Nanobody designs against a bacterial BrnT family toxin

The starting design is a 120-residue nanobody that sits against strands and neighbouring loops of a BrnT family toxin. The structures are models, and it is computation, not experiment, that says whether a change strengthens binding, weakens it or leaves it alone.

Target: MAASFDWNPDKNRQLAEERGVTFERVVSSIERGGIVDVLEHPDQERCPGQMIYVVDIGQYLHLVPFVTTPDGTRFLKTIIPSRKAMRDYRRRP

Starting nanobody: EVQLVESGGGLVQPGGSLRLSCTTSTSIVRIYLMGWYRQAPGKQRELVASITGGGSTNYADSMKGRFTISRDNARNTVFLEMNNLTTEDTAVYYCNALLRVRGRNPADYWGQGTQVTVSS

Co-folded model of the target and the binder:
Amino acid sequence: MAASFDWNPDKNRQLAEERGVTFERVVSSIERGGIVDVLEHPDQERCPGQMIYVVDIGQYLHLVPFVTTPDGTRFLKTIIPSRKAMRDYRRRP
Amino acid sequence: EVQLVESGGGLVQPGGSLRLSCTTSTSIVRIYLMGWYRQAPGKQRELVASITGGGSTNYADSMKGRFTISRDNARNTVFLEMNNLTTEDTAVYYCNALLRVRGRNPADYWGQGTQVTVSS
């Protein structure tokens, strides 16, 4: 019983065009163990139940906010490259 | 190997109550999200309730007011308290956790399920 993922296909197309990244790449990374951390969305009042995967995509860390739908699917909202995550999890010696 | 173990299921009459438990027996570094799901025969799996590592809860609309999810951090245990049960609550109940174990990256884990049967 593995986690299922879904997303808005128009958002996926926009991300591919504008950022060269897709939700399929996120899922591929997650399936290979690429989650580095999981965060709660800082505003739980406005975004109740929203969580954030910190995911390694192409050796760069991205934030992937998600919610869990009623059927247990992780619905991915967007993909944001994060310099702060790179500092926090990929520190230079 | 990570194992989630559900318990507390069983046979109960309509209007009754049950308390489900989900316990992990491995070295957990952190729990990010735990949830209860259920699946009745011939139906799709559905979320019942979830709780984040910070304590934020989420309930399916049909369970609000009857079911309560809670955590006991000292025992690495998540509970589902189910009240006012009806035959429509009959299902296998599964525990899910998004968590990190020592030496591995975060991942989702599922229990084997516990049967809840509501019948007169």

Numbering is sequential along each chain, not by an antibody scheme. Residues belong to the nanobody unless marked as the target's.

In CDR1, Y32 hydrogen-bonds to target D37 and rests on target V38. In CDR2, T52 and the G54 backbone hydrogen-bond to target E40. CDR3 follows the target's G33 to V38 stretch with L98, R100, N105 and P106, while N96 and D108 engage target R74. From the framework, Y37 and L47 meet the target's P70 to G72 turn, and R45 and W110 reach target M1.

Each design is built from and compared with the reference, the best design so far, and its replacements carry forward only if it becomes the new reference.

1. With G53T in CDR2 and N96D and R100F in CDR3, predicted binding is greatly reduced. D96 turns a hydrogen bond with target R74 into a salt bridge, and T53 gains a backbone hydrogen bond to target E40. However, F100 loses the arginine's bond to the target V36 backbone, and N105 and P106 give up packing on target I35 and V36, respectively. The new polar contacts may not make up for a looser CDR3.

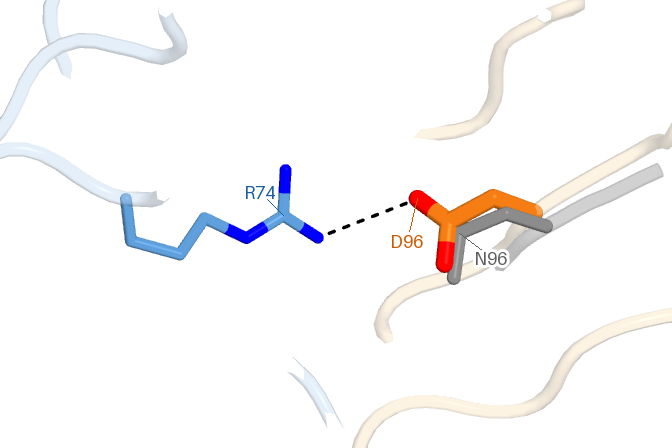
N96D beside target R74, with the old side chain gray, the new one orange and target residues blue. Throughout, dashed lines are the polar contacts of just the one model drawn; the discussion ignores those that don't recur across predictions.

2. L33S in CDR1, G54Y in CDR2 and D108L in CDR3 sharply reduce predicted binding. No reliable pose emerges, so only the old contacts can guide an explanation. Leucine cannot reproduce the salt bridge from D108 to target R74, and tyrosine may crowd the spot where the G54 backbone meets target E40. L33 only grazes the target in the reference.

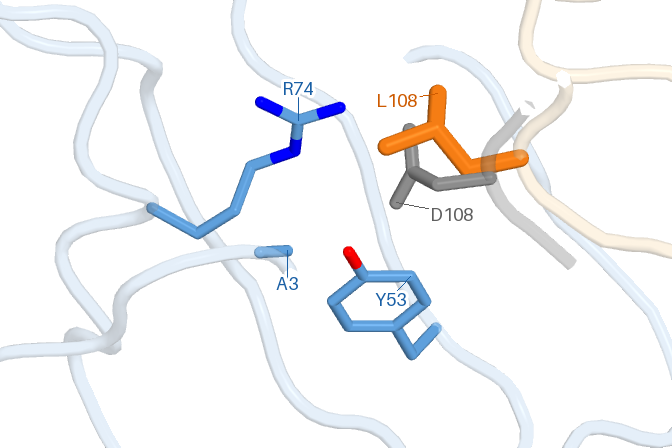
D108L with target A3, Y53 and R74.

3. Predicted binding is improved by Y32F in CDR1 together with R104G and N105S in CDR3. F32 stays on target V38 but lacks the hydroxyl that bonded to target D37, which now pairs with R30. L33 settles on target M51. S105 keeps the hydrogen bond to the target G33 backbone and packs there instead of on target I35, while position 104 has no lasting contact either way. R100 and W110 lose their hydrogen bonds to the target backbone, and P106 leaves target V36. A better-seated CDR1 may outweigh these losses, though no single replacement can be credited. This design becomes the reference.

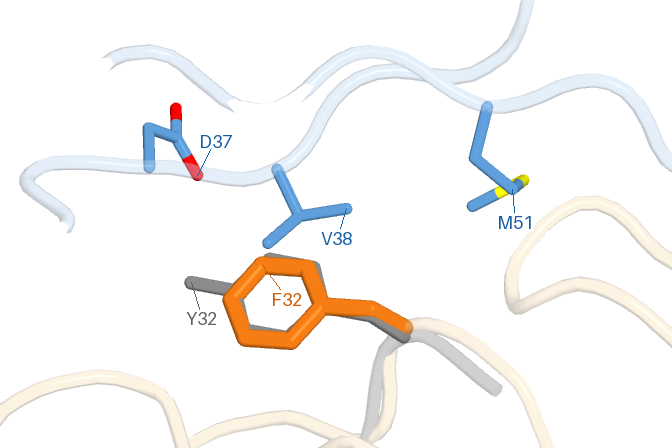
Y32F with target D37, V38 and M51.

4. R30V and F32I in CDR1, with G53S in CDR2, leave predicted binding much reduced. The model cannot place this nanobody with confidence. Valine gives up the salt bridge from R30 to target D37, and branched isoleucine may cover target V38 less well than a flat ring. Serine also adds a side chain close to target E40.

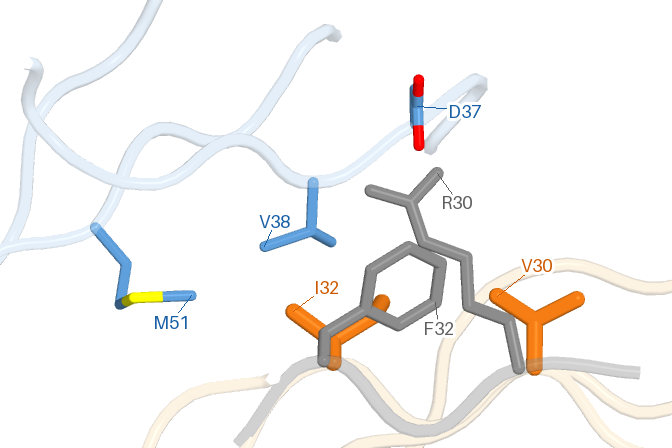
F32I and R30V laid onto the reference pose, with target D37, V38 and M51.

5. Combining I28N in CDR1 with S105R and A107L in CDR3 reduces predicted binding. Positions 28 and 107 make no lasting target contact before or after. R105 still lies against target G33 but loses the serine's hydrogen bond to its backbone. That is the visible cost, although effects on loop shape could also contribute.

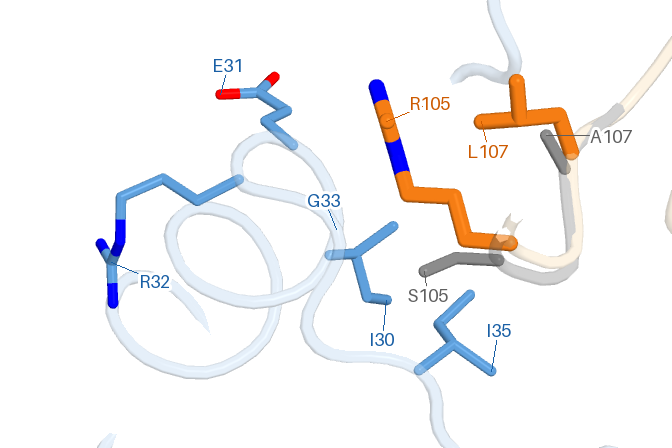
S105R and A107L with target I30, E31, R32, G33 and I35.

6. For L33R in CDR1 plus R100V and S105T in CDR3, predicted binding is heavily reduced, and no trustworthy pose remains. Arginine puts a charge where L33 lies on hydrophobic target M51. Threonine keeps a hydroxyl but adds a branch next to target G33. R100 only brushes target V36 in this reference, so its contacts explain little.

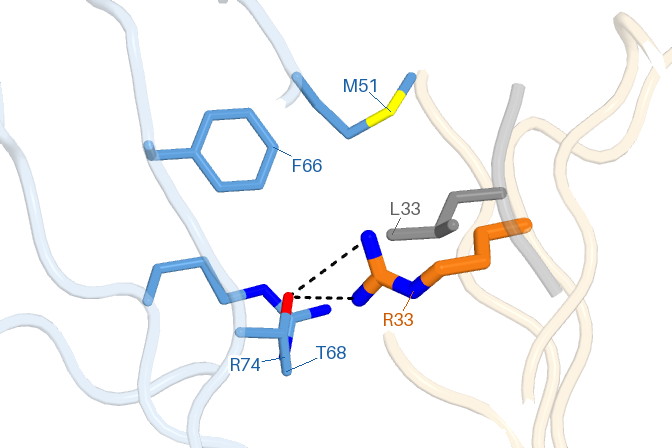
L33R with target M51, F66, T68 and R74.

7. R30E in CDR1, with G55R and S56L in CDR2, leaves predicted binding essentially unchanged. E30 trades the salt bridge with target D37 for a like charge nearby. L56 packs on target Q44 as serine did, position 55 still only skims target E40, and R100 regains its bond to the target V36 backbone. The R30 salt bridge therefore looks dispensable, unless the other changes offset its loss. The reference stays.

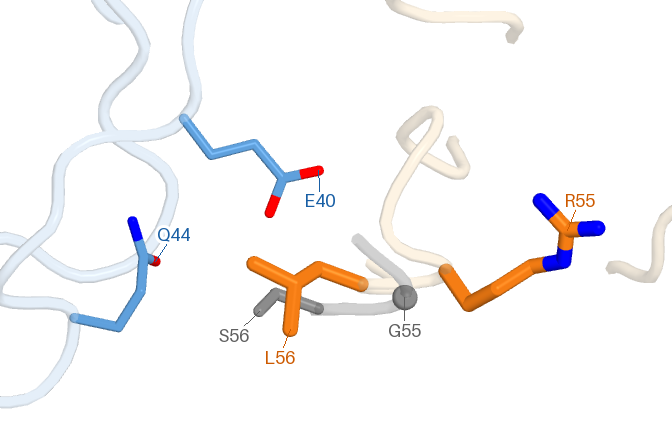
S56L and G55R with target E40 and Q44.

8. Predicted binding is greatly reduced when F32D in CDR1 joins S105N and D108E in CDR3. The pose becomes uncertain. Aspartate removes the ring from target V38 and brings negative charge near target D37, a plausible double penalty. E108 keeps its charge but may be too long for the same pairing with target R74. N105 is less suspect, since the starting design accommodates it.

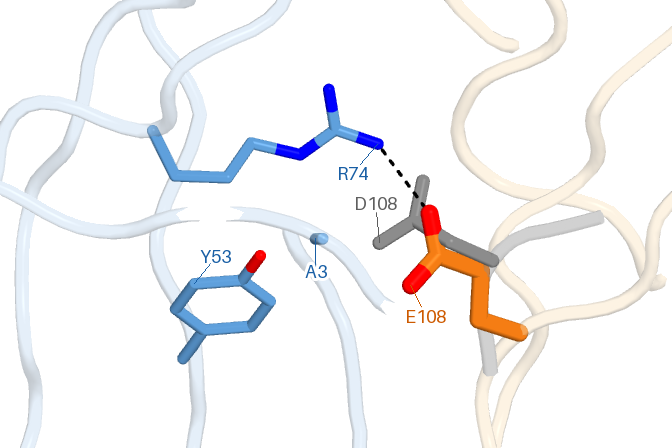
D108E with target A3, Y53 and R74.

9. T52V and G53D in CDR2, along with R100G in CDR3, reduce predicted binding severely, leaving no dependable pose. Valine matches threonine in shape but lacks the hydroxyl to bond with target E40, and D53 places an acid next to that same glutamate. Glycine at 100 may also make CDR3 more flexible.

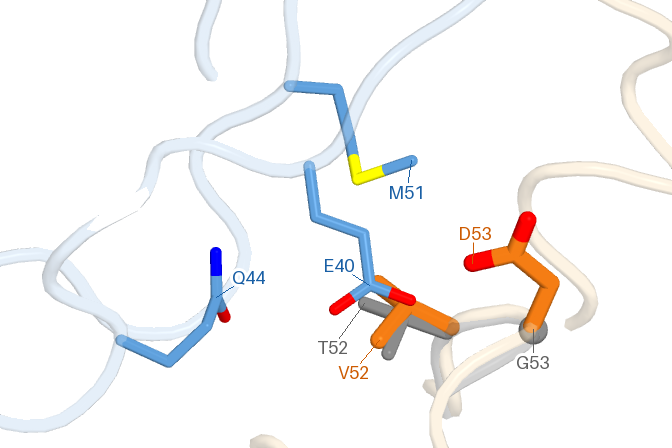
T52V and G53D laid onto the reference pose, with target E40, Q44 and M51.

10. With T52H in CDR2 and N96D and L98F in CDR3, predicted binding is again much reduced. The model settles on no clear placement. T52 fits against target E40 and M51, and L98 against target V38, so rings may be too bulky at either site. Both designs carrying D96 fare poorly despite the opposite charge of target R74, though neither tests it alone.

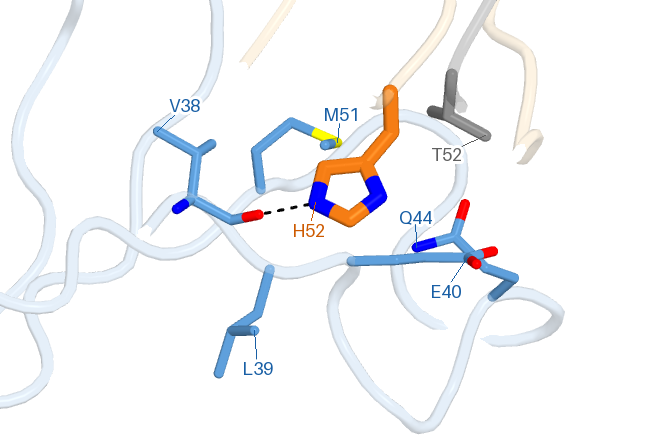
T52H with target V38, L39, E40, Q44 and M51.

11. I28N and M34E in CDR1, with N96R in CDR3, greatly improve predicted binding. Positions 28 and 34 have no lasting target contact in either form. R96 gives up the asparagine's hydrogen bond to target R74 and reaches the target G72 backbone instead, despite lying near the positive charge of target R74. S56 gains a hydrogen bond to target Q44 and R100 one to the target V36 backbone, while D108 stops packing on target A3. The arginine's reach is a plausible benefit, but N28 or E34 could help indirectly. All three carry forward in the new reference.

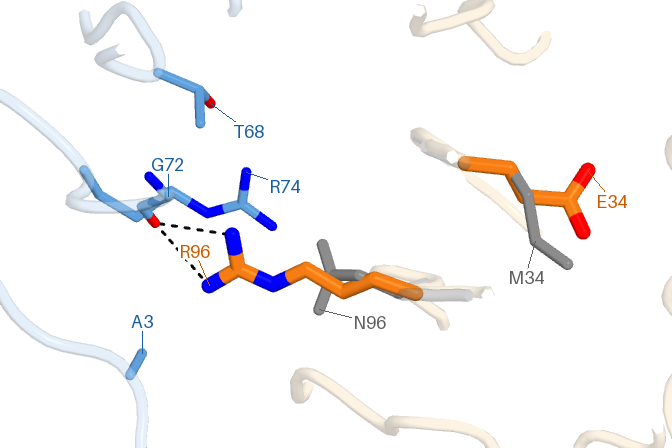
N96R and M34E with target A3, T68, G72 and R74.

12. R30Y in CDR1, with R96F and L98I in CDR3, brings a large reduction in predicted binding. No convincing pose is found. The phenylalanine side chain cannot hydrogen-bond to the target G72 backbone, and isoleucine changes the shape presented to target V38. Y30 forfeits the salt bridge with target D37, though design 7 suggests that this loss can be tolerated.

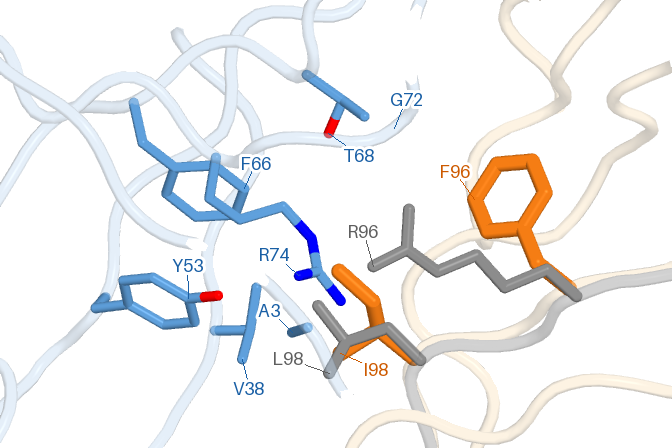
L98I and R96F with target A3, V38, Y53, F66, T68, G72 and R74.

13. Predicted binding is sharply reduced by F32L in CDR1, T52I in CDR2 and S105V in CDR3, and the placement is unreliable. The reference uses T52 to hydrogen-bond to target E40, and S105 to bond to the backbone of target G33 and I35. Both replacements remove a hydroxyl, while L32 removes the ring from target V38. Hydrophobic character alone seems a poor substitute.

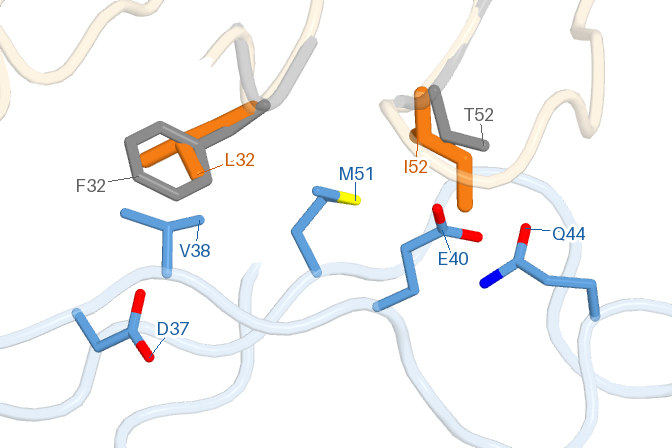
T52I and F32L laid onto the reference pose, with target D37, V38, E40, Q44 and M51.

14. The combination of L33K in CDR1 with G53D and S56D in CDR2 leaves predicted binding far reduced. Without a credible pose, the reasons are inferred from the reference. Lysine puts a charge against target M51, and the aspartates make CDR2 more negative near target E40. D56 may also disturb the hydrogen bond from S56 to target Q44.

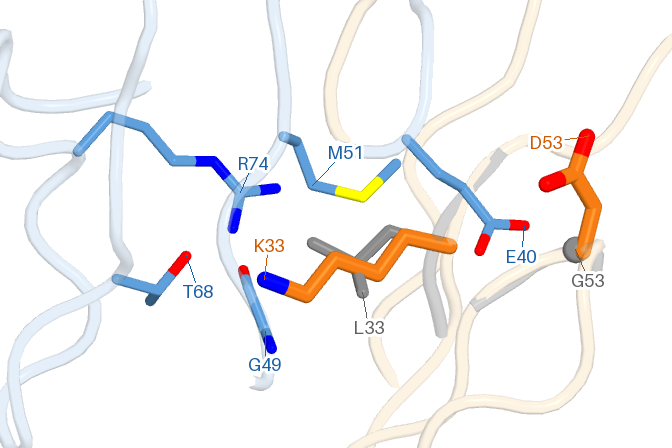
L33K and G53D laid onto the reference pose, with target E40, G49, M51, T68 and R74.

15. With F32Y in CDR1 and R96N and P106A in CDR3, predicted binding is reduced. Y32 and N96 recover their original hydrogen bonds to target D37 and R74, respectively, but the bonds from R96 to target G72 and from S56 to target Q44 disappear. A106 still touches target I35 but, unlike proline, misses target V38. N28 and E34 remain, so they are not enough to preserve the gain of design 11 against these replacements.

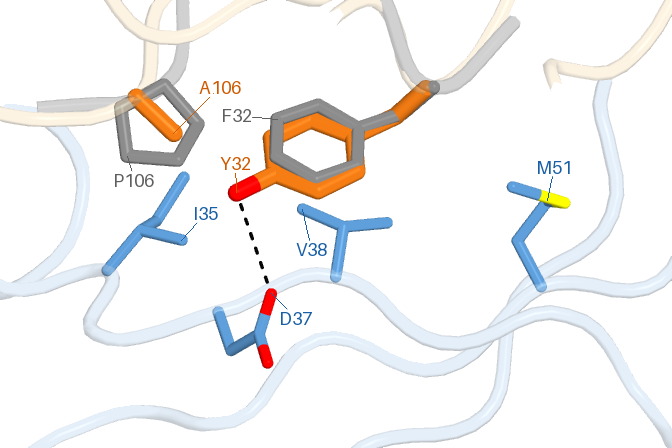
F32Y and P106A with target I35, D37, V38 and M51.

16. F32L in CDR1, with R96T and D108R in CDR3, reduces predicted binding markedly, and the pose is no longer secure. R108 faces target R74 with a like charge where aspartate forms a salt bridge. Threonine is probably too short to reach the target G72 backbone, and target V38 again loses its aromatic partner.

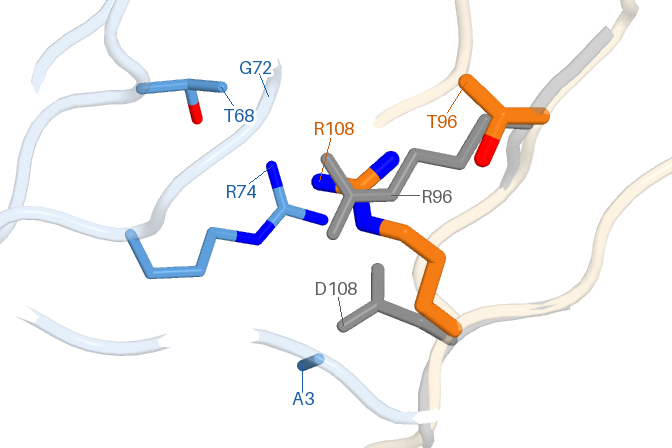
D108R and R96T laid onto the reference pose, with target A3, T68, G72 and R74.

17. Predicted binding is greatly reduced with G53D in CDR2 and R100K and P106D in CDR3. No well-defined pose results. D106 substitutes a charge for the proline ring lying on hydrophobic target I35 and V38. Lysine stays positive but may not bridge the target V36 backbone and target D37 as R100 does. D53 once more brings an acid near target E40.

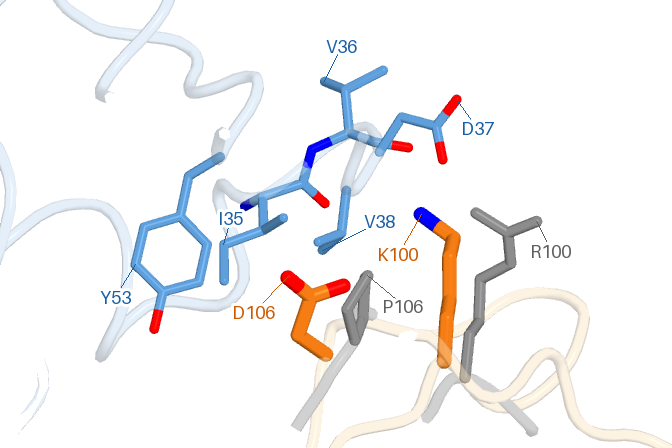
P106D and R100K laid onto the reference pose, with target I35, V36, D37, V38 and Y53.

18. G53A in CDR2, with R96N and S105R in CDR3, leaves predicted binding much reduced. A53, like glycine, hardly meets target E40. N96 returns to target R74 in place of target G72, and R105 keeps the bond to the target G33 backbone but loses the one to target I35. These shifts only partly explain so large a drop. Every design replacing G53 fares badly, hinting that the loop needs glycine's backbone freedom.

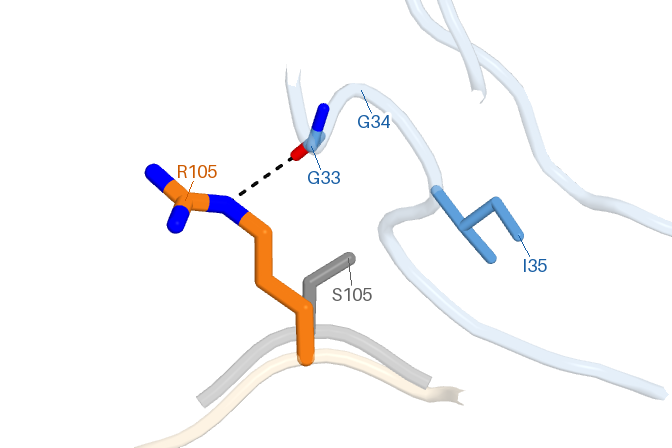
S105R with target G33, G34 and I35.

The best design overall is design 11, which carries I28N, Y32F, M34E, N96R, R104G and N105S. Its modelled interface is confident, and its predicted binding is greatly improved over the start.

Final nanobody: EVQLVESGGGLVQPGGSLRLSCTTSTSNVRIFLEGWYRQAPGKQRELVASITGGGSTNYADSMKGRFTISRDNARNTVFLEMNNLTTEDTAVYYCRALLRVRGGSPADYWGQGTQVTVSS

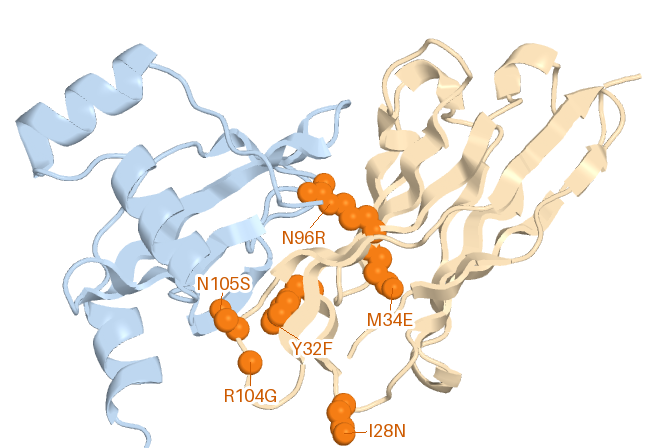
The final complex, with the target pale blue, the nanobody pale orange and the side chains that differ from the start as orange spheres.

Because every design changes several residues together, the preferences at each position are inferences. The predictions favor hydrophobic cover for target I35, V38 and M51: an aromatic ring at 32, preferably phenylalanine, leucines at 33 and 98, and proline at 106. Around this they favor well-fitted polar partners: threonine at 52 and glycines at 53 and 54 by target E40, a small serine at 105 for the target G33 and I35 backbone, and arginine at 100 for target V36 and D37. Near target G72 and R74, they favor arginine at 96 reaching the backbone and aspartate at 108 supplying the salt bridge. Framework Y37, L47 and W110 also contact the target but are never varied, while positions 30, 55 and 56 tolerate some change.

The predictions argue against charges on the hydrophobic patch, acids beside target E40, loss of the hydroxyl at 52 or the ring at 32, and bulk at 53 or 105. They also caution against choosing by charge alone, since designs with aspartate at 96 fare poorly near target R74, while the best design has arginine there.